Mutating a minibinder against Stage V sporulation protein S

An arginine on a strand near the target's N-terminus marks the site, meeting both of the first two helices of a 92-residue minibinder. The target is Stage V sporulation protein S from the Terrabacteria group, possibly a single domain of it. Every structure and binding outcome here is computed rather than measured.

Target: METLRVSGKSRPNAVAGAIAALLRTQGEVEVQAIGPAAVNQAVKAIAIARGYIVPDQLDLQTQPAFVKLDLEEEERTAVRFTIASYKTQ

Starting binder: SSESAAERRARLARRAMSIVNRAWELVEKRSTSSKQLDAVADFQDVLLTTKSKEEILAMRKKYPEAARGITEEELSDLADEGLGVAFPKHQQ

Folding the sequences together gives this model.
Amino acid sequence: METLRVSGKSRPNAVAGAIAALLRTQGEVEVQAIGPAAVNQAVKAIAIARGYIVPDQLDLQTQPAFVKLDLEEEERTAVRFTIASYKTQ
Amino acid sequence: SSESAAERRARLARRAMSIVNRAWELVEKRSTSSKQLDAVADFQDVLLTTKSKEEILAMRKKYPEAARGITEEELSDLADEGLGVAFPKHQQ
């Protein structure tokens, strides 16, 4: 499963395009965001991706989860969004 | 080639993700702050959207640790294949 990395500077439309492409070809994708600004961009991207996959007869579902990053000098909380597509017809 | 446009876009996307995953693992293993991981995510955004080799090279200089997951040959190959085509704008 491929993982997209998101920052507070990520463009939601660009991330959404990547989500849609991976859902079309692999049926699943993971998005990881560190901190509140990145989480905001990730949620926006997921919402936009739903619109991109409607013509493919697809919608998506997602489960957010907290994860700890493996950083030696600091512990930071990240959110992982596991995303799977399904046929709407 | 016999590769469809959708297959080509998926292949280029997976190639971009492989490059970013190498950079992410190197930065995380080096016990860096979350700011350096943000830089890897910013580099990912450039790789997914740009058609400009110059933009990619500017990010290498700006974030050299984030760019350790990619060779100059890989950069040239991605620029030549038009990486941004993997995510066509008309689907937005």
């Amino acid at each position: 499963m491929e993982t997209l990395r998101v920052s507070g500077k990520s463009r939601p439309n660009a991330v959404a395009g990547a989500i849609a492409a991976l859902l079309r070809t692999q049926g699943e994708v993971e998005v990881q965001a560190i901190g509140p600004a990145a989480v905001n961009q990730a949620v926006k991207a997921i919402a936009i991706a739903r619109g991109y996959i409607v013509p493919d007869q697809l919608d998506l579902q997602t489960q957010p989860a907290f994860v700890k990053l493996d950083l030696e000098e600091e512990e930071r909380t990240a959110v992982r969004f596991t995303i799977a597509s399904y046929k709407t017809q | 080639s016999s590769e469809s446009a959708a297959e080509r876009r998926a292949r280029l996307a997976r190639r971009a993700m492989s490059i970013v995953n190498r950079a992410w693992e190197l930065v995380e293993k080096r016990s860096t702050s979350s700011k350096q991981l943000d830089a890897v995510a910013d580099f990912q955004d450039v790789l997914l959207t740009t058609k400009s080799k110059e933009e990619i090279l500017a990010m290498r200089k700006k974030y050299p640790e984030a760019a350790r997951g990619i060779t100059e040959e890989e950069l040239s190959d991605l620029a030549d294949e038009g990486l941004g085509v993997a995510f066509p704008k008309h689907q937005q």

Each step mutates the parent, meaning the best design so far. Residues belong to the binder unless marked as the target's.

Step 1. With tyrosine in place of Gln91, predicted affinity roughly holds. This loop residue trades a hydrogen bond to target Arg24 for packing and a backbone hydrogen bond with target Tyr52, apparently an even exchange. The parent stays.

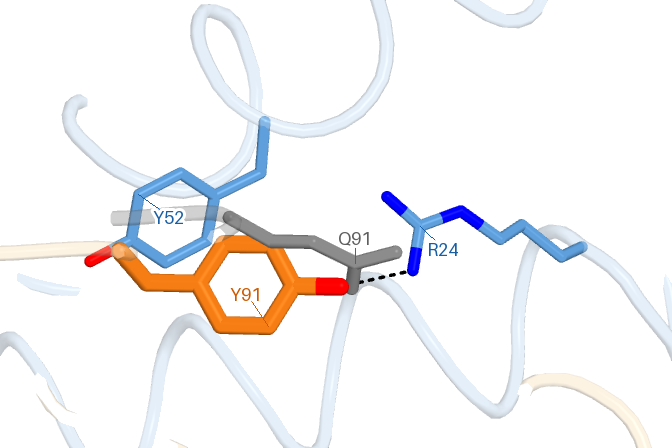
Tyrosine in place of Gln91 near target Arg24 and Tyr52, with the old side chain gray, the new one orange and target residues blue. Only one of the repeated predictions is pictured each time, with dashes for its possible hydrogen bonds; the discussion ignores those that don't recur across predictions.

Step 2. Modelled binding with glycine in place of Pro88 improves. Proline has no steady target contact, and glycine only grazes target Asn13 and Ala14, so a freer loop backbone may be the benefit. Elsewhere, Asp45 gains packing against target Ser10, while Asp42 loses it against target Lys9. Gly88 is kept.

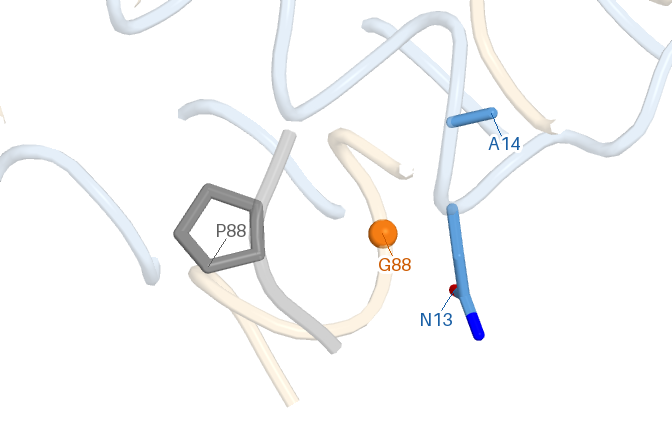
Glycine in place of Pro88 near target Asn13 and Ala14, with the old binder overlaid on the new pose.

Step 3. The variant with isoleucine in place of Met17, tyrosine in place of His90 and serine in place of Gln91 outperforms the parent in predicted binding. Ile17, in helix 1, retains target Glu2, Leu4 and Leu22 but drops target Thr3. Where histidine has no steady partner, Tyr90 lies against target Gly17 and Tyr52 and makes backbone hydrogen bonds to target Asn13 and Tyr52. Position 91 moves its faint contact from target Tyr52 to target Asn13. Tyr90 may anchor the tail, but its effect is not isolated. All three carry forward.

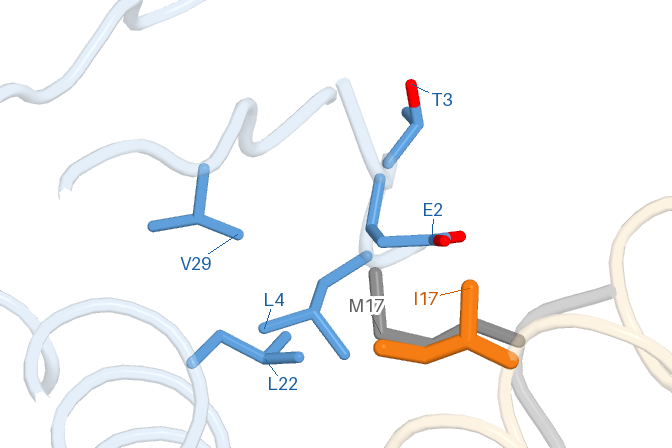
Isoleucine in place of Met17 near target Glu2, Thr3, Leu4 and Leu22.

Step 4. Valine in place of Ile17, with leucine in place of Ala41, is predicted to render the binder far less potent. Val17 loses target Glu2 and Leu22 while gaining target Thr3. In helix 2, Ala41 sits against target Arg5, Val6 and Ser7; leucine loses the valine contact, and Asp42 loses its hydrogen bond to target Ser7. Extra bulk may displace the helix, though either mutation could be responsible.

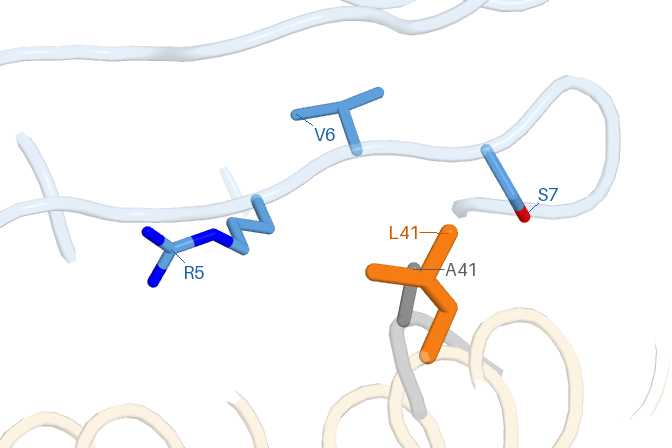
Leucine in place of Ala41 near target Arg5, Val6 and Ser7.

Step 5. The binder is altered by isoleucine in place of Gln44, and its modelled grip loosens sharply. From helix 2, glutamine rests against target Leu4 and Arg5 and hydrogen-bonds to that arginine's backbone. Isoleucine's side chain cannot form this bond, which may be why the variant has no reliable placement on the target.

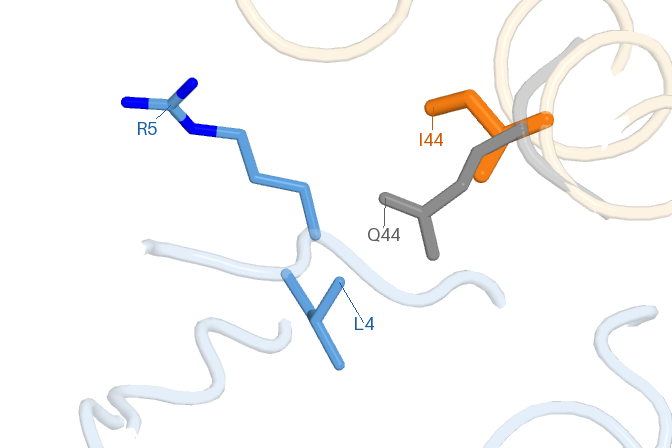
Isoleucine in place of Gln44 near target Leu4 and Arg5.

Step 6. Tryptophan in place of Thr32 and serine in place of Asp45, put into the parent, shift computed binding very unfavorably. The loop backbone at Thr32 pairs with that of target Glu73, while Asp45 in helix 2 forms a salt bridge with target Arg11 and bonds to its backbone. The variant's position is uncertain; added bulk and lost charge are both possible causes.

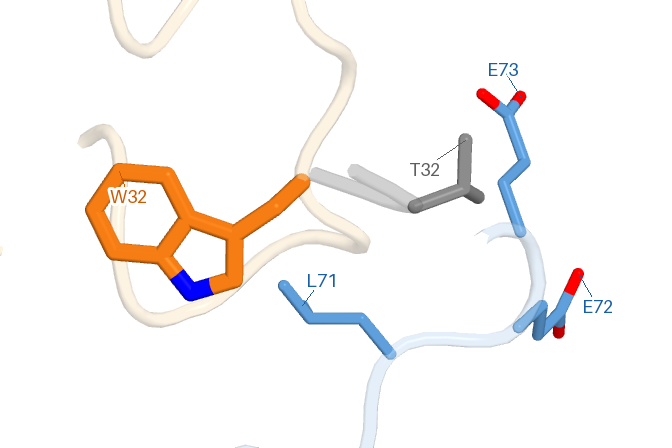
Tryptophan in place of Thr32 near target Leu71, Glu72 and Glu73, with the variant overlaid on the parent's pose.

Step 7. As a result of glycine in place of Thr32 and leucine in place of Gly82, predicted affinity increases. Backbone pairing moves from target Glu73 to target Glu72 and now includes Ser31. Val20 also reaches target Arg5, and Leu37 reaches target Leu71. Glycine may let the loop settle, while Leu82, without steady target contact, may stabilize helix 5. Both are kept.

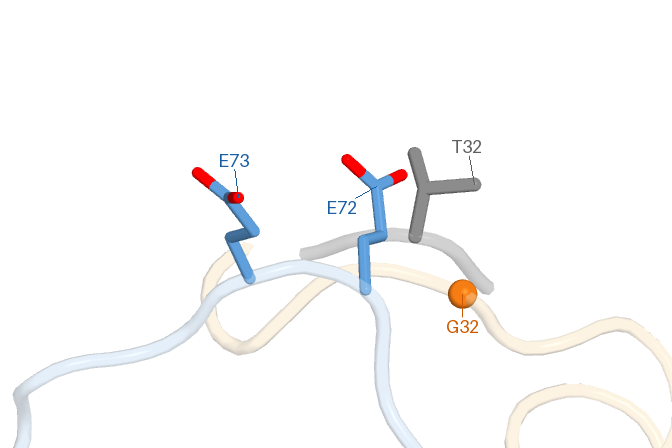
Glycine in place of Thr32 near target Glu72 and Glu73.

Step 8. Modelled binding with lysine in place of Ala41 worsens greatly. Lysine keeps target Arg5 but loses target Val6 and Ser7, and helix 1 loses its packing against target Glu2. Together with step 4, this suggests too little room for a long side chain. Positive charge beside the arginine may add to the cost.

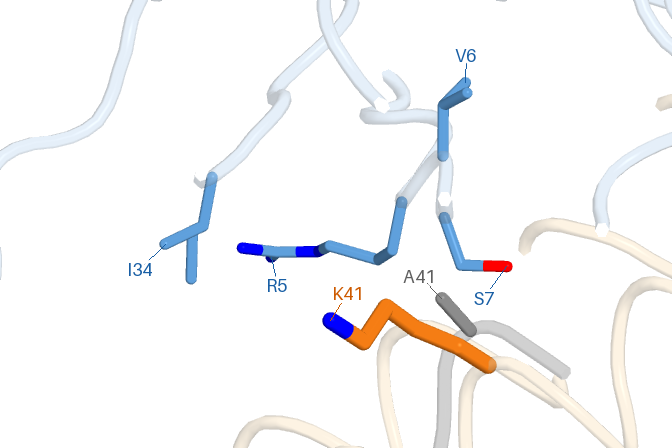
Lysine in place of Ala41 near target Arg5, Val6, Ser7 and Ile34.

Step 9. The variant with isoleucine in place of Leu48 underperforms the parent in predicted binding. This helix 2 position keeps target Ala14 but swaps target Ala18 for target Val15. Thr49 gains target Ala14, and Phe87 loses target Gly17. Branching nearer the backbone probably fits this alanine-rich target helix less well.

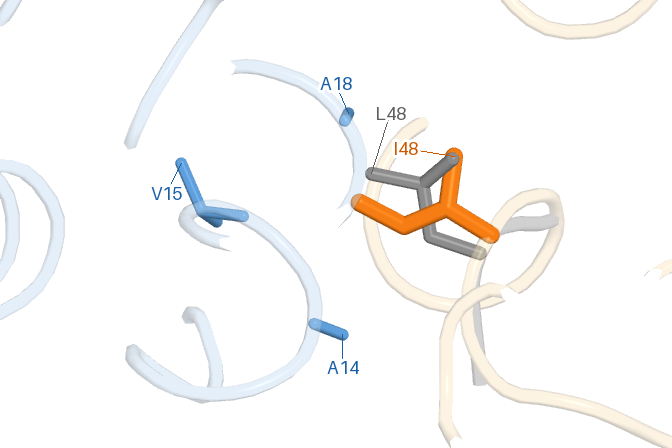
Isoleucine in place of Leu48 near target Ala14, Val15 and Ala18.

Step 10. Histidine in place of Gly32, with threonine in place of Asp45, is expected to render the binder less potent. His32 hydrogen-bonds to target Asp70 and lies along target Asp70, Leu71 and Glu72, but the backbone pairing with that glutamate disappears. Thr45 bonds to target Ser10 instead of the backbone of target Arg11. The new contacts seem not to repay these losses.

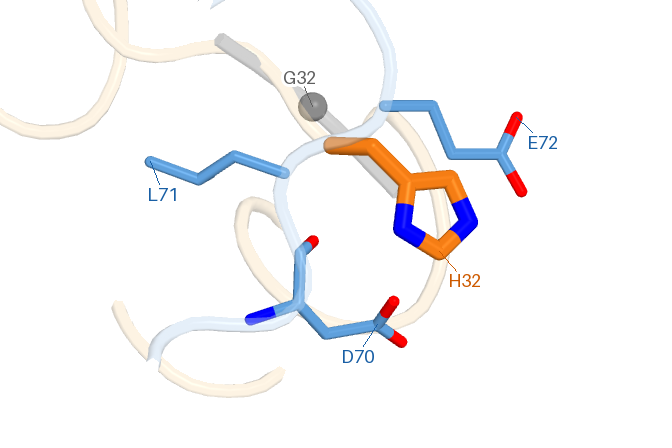
Histidine in place of Gly32 near target Asp70, Leu71 and Glu72.

Step 11. The binder takes glutamate in place of Trp24 and proline in place of Gly88. Its predicted grip is thereby much loosened. In helix 1, tryptophan covers target Arg5 and Ile34; glutamate instead forms a salt bridge with the arginine and a hydrogen bond to target Gln32. Losing the broad ring may hurt, but proline also undoes step 2 and removes that position's light contacts.

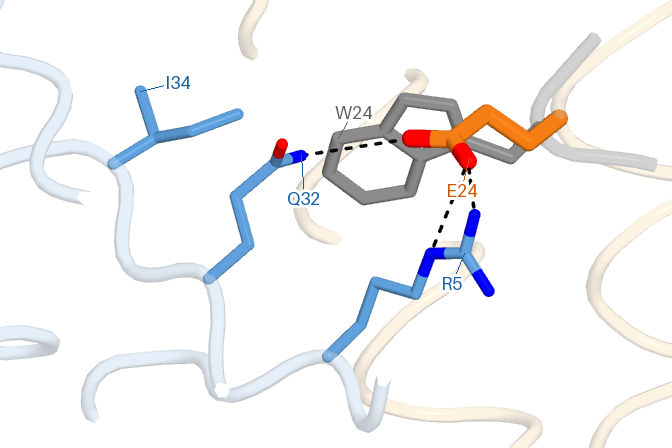
Glutamate in place of Trp24 near target Arg5, Gln32 and Ile34.

Step 12. Arginine in place of Ile17 and aspartate in place of Trp24 shift computed binding very unfavorably. No dependable bound arrangement emerges. The parent's side chains cover target Leu4 and Ile34 respectively, and charged replacements presumably suit those nonpolar surfaces poorly.

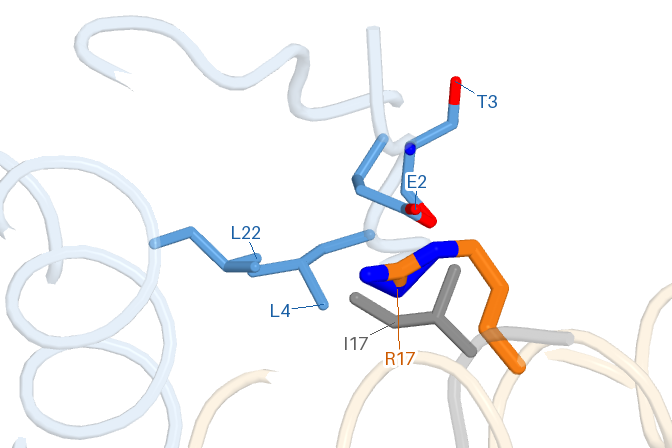
Arginine in place of Ile17 near target Glu2, Thr3, Leu4 and Leu22.

Step 13. As a result of aspartate in place of Gln44 and tryptophan in place of Gly88, predicted affinity decreases steeply. The variant cannot be placed with confidence. Aspartate is shorter and lacks glutamine's amide donor, so it may miss the backbone of target Arg5. Tryptophan may also crowd a loop that skims target Asn13, Ala14 and Tyr52.

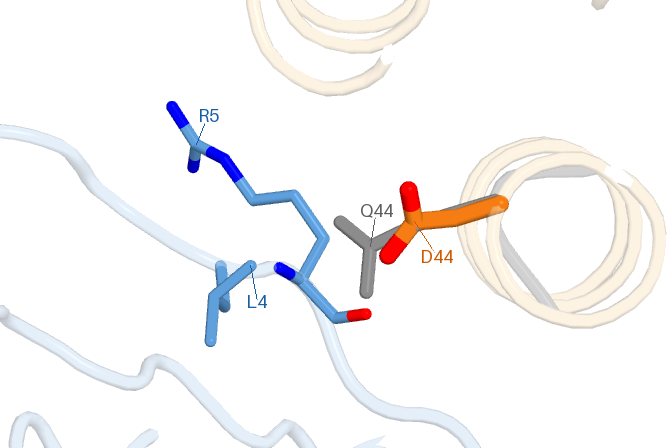
Aspartate in place of Gln44 near target Leu4 and Arg5.

Step 14. Modelled binding with glutamate in place of Ser34 holds about level. At this helix 2 position, a hydrogen bond to target Arg76 becomes a salt bridge, with added packing against target Ile34. The cost of stripping water from the charges may cancel the gain. Serine stays.

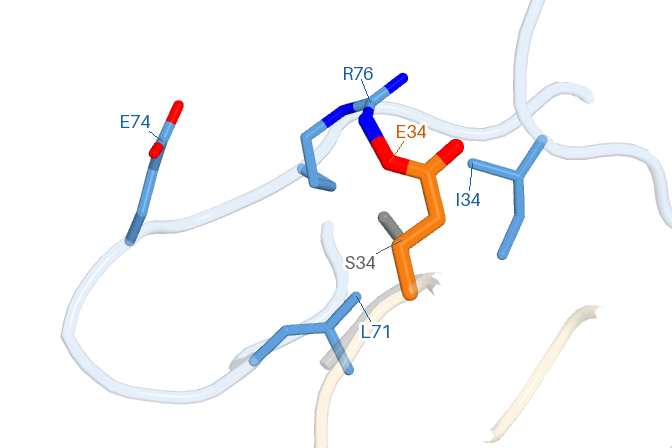
Glutamate in place of Ser34 near target Ile34, Leu71, Glu74 and Arg76.

Step 15. The variant with lysine in place of Ala10 and histidine in place of Phe87 falls far below the parent in predicted binding. In the parent, Ala10 of helix 1 meets target Ala21 and Thr25, and loop residue Phe87 covers target Ala14, Gly17 and Ala18. The variant's placement is unresolved; either polar replacement could suit these small, mostly nonpolar residues badly.

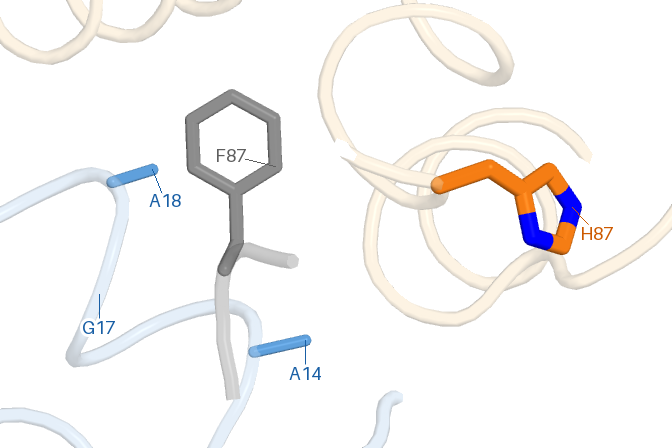
Histidine in place of Phe87 near target Ala14, Gly17 and Ala18, with the variant overlaid on the parent's pose.

Step 16. Aspartate in place of Glu25, with isoleucine in place of Ala66, is predicted to render the binder more potent. These positions, in helices 1 and 4, have no steady target contact before or after, and Phe87 loses target Gly17. The contacts do not explain the gain. Both are kept.

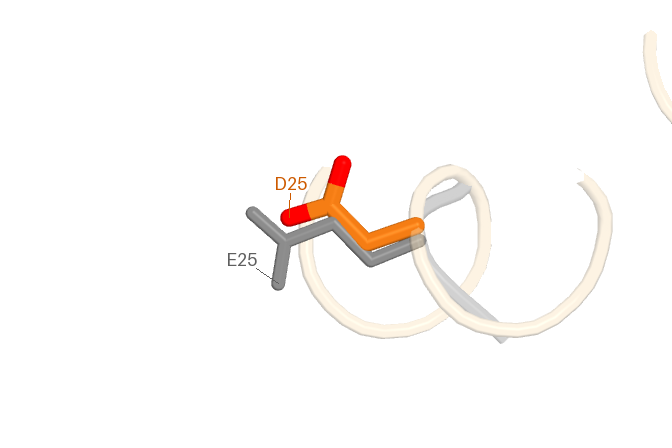
Aspartate in place of Glu25, with no target residue close enough to draw.

The step 16 design is the best overall, with predicted binding far better than at the start. It carries Ile17, Asp25, Gly32, Ile66, Leu82, Gly88, Tyr90 and Ser91.

Final binder: SSESAAERRARLARRAISIVNRAWDLVEKRSGSSKQLDAVADFQDVLLTTKSKEEILAMRKKYPEIARGITEEELSDLADELLGVAFGKYSQ

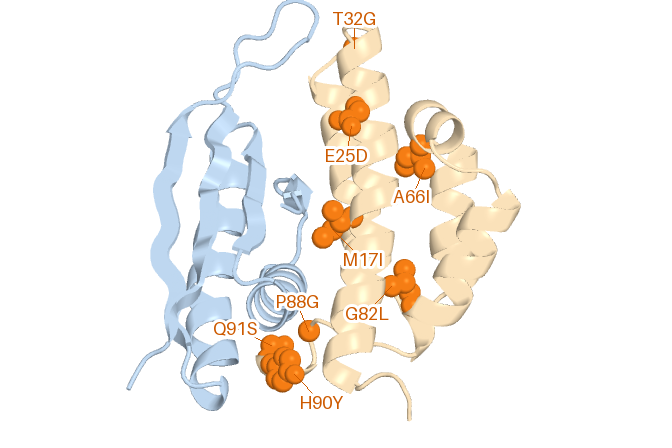
The final complex, with the target pale blue, the binder pale orange and side chains that differ from the start as orange spheres.

The predictions favor a close fit along the target strand around its Arg5. Single mutations give the clearest guidance: small Ala41 against that strand, the amide of Gln44 for its backbone, leucine over isoleucine at binder position 48, and glycine over proline at 88.

Combined mutations suggest, less firmly, nonpolar Ile17 and Trp24 over target Leu4 and Ile34, and Ala10 and Phe87 against the target helix. They also point to acidic Asp45 beside target Arg11, Gly32 for backbone pairing with target Glu72, and aromatic Tyr90 against target Tyr52.

The models disfavor bulk at binder position 41, loss of the amide at 44 and, more tentatively, charge over the nonpolar patches. An added salt bridge or extra contacts need not raise predicted affinity.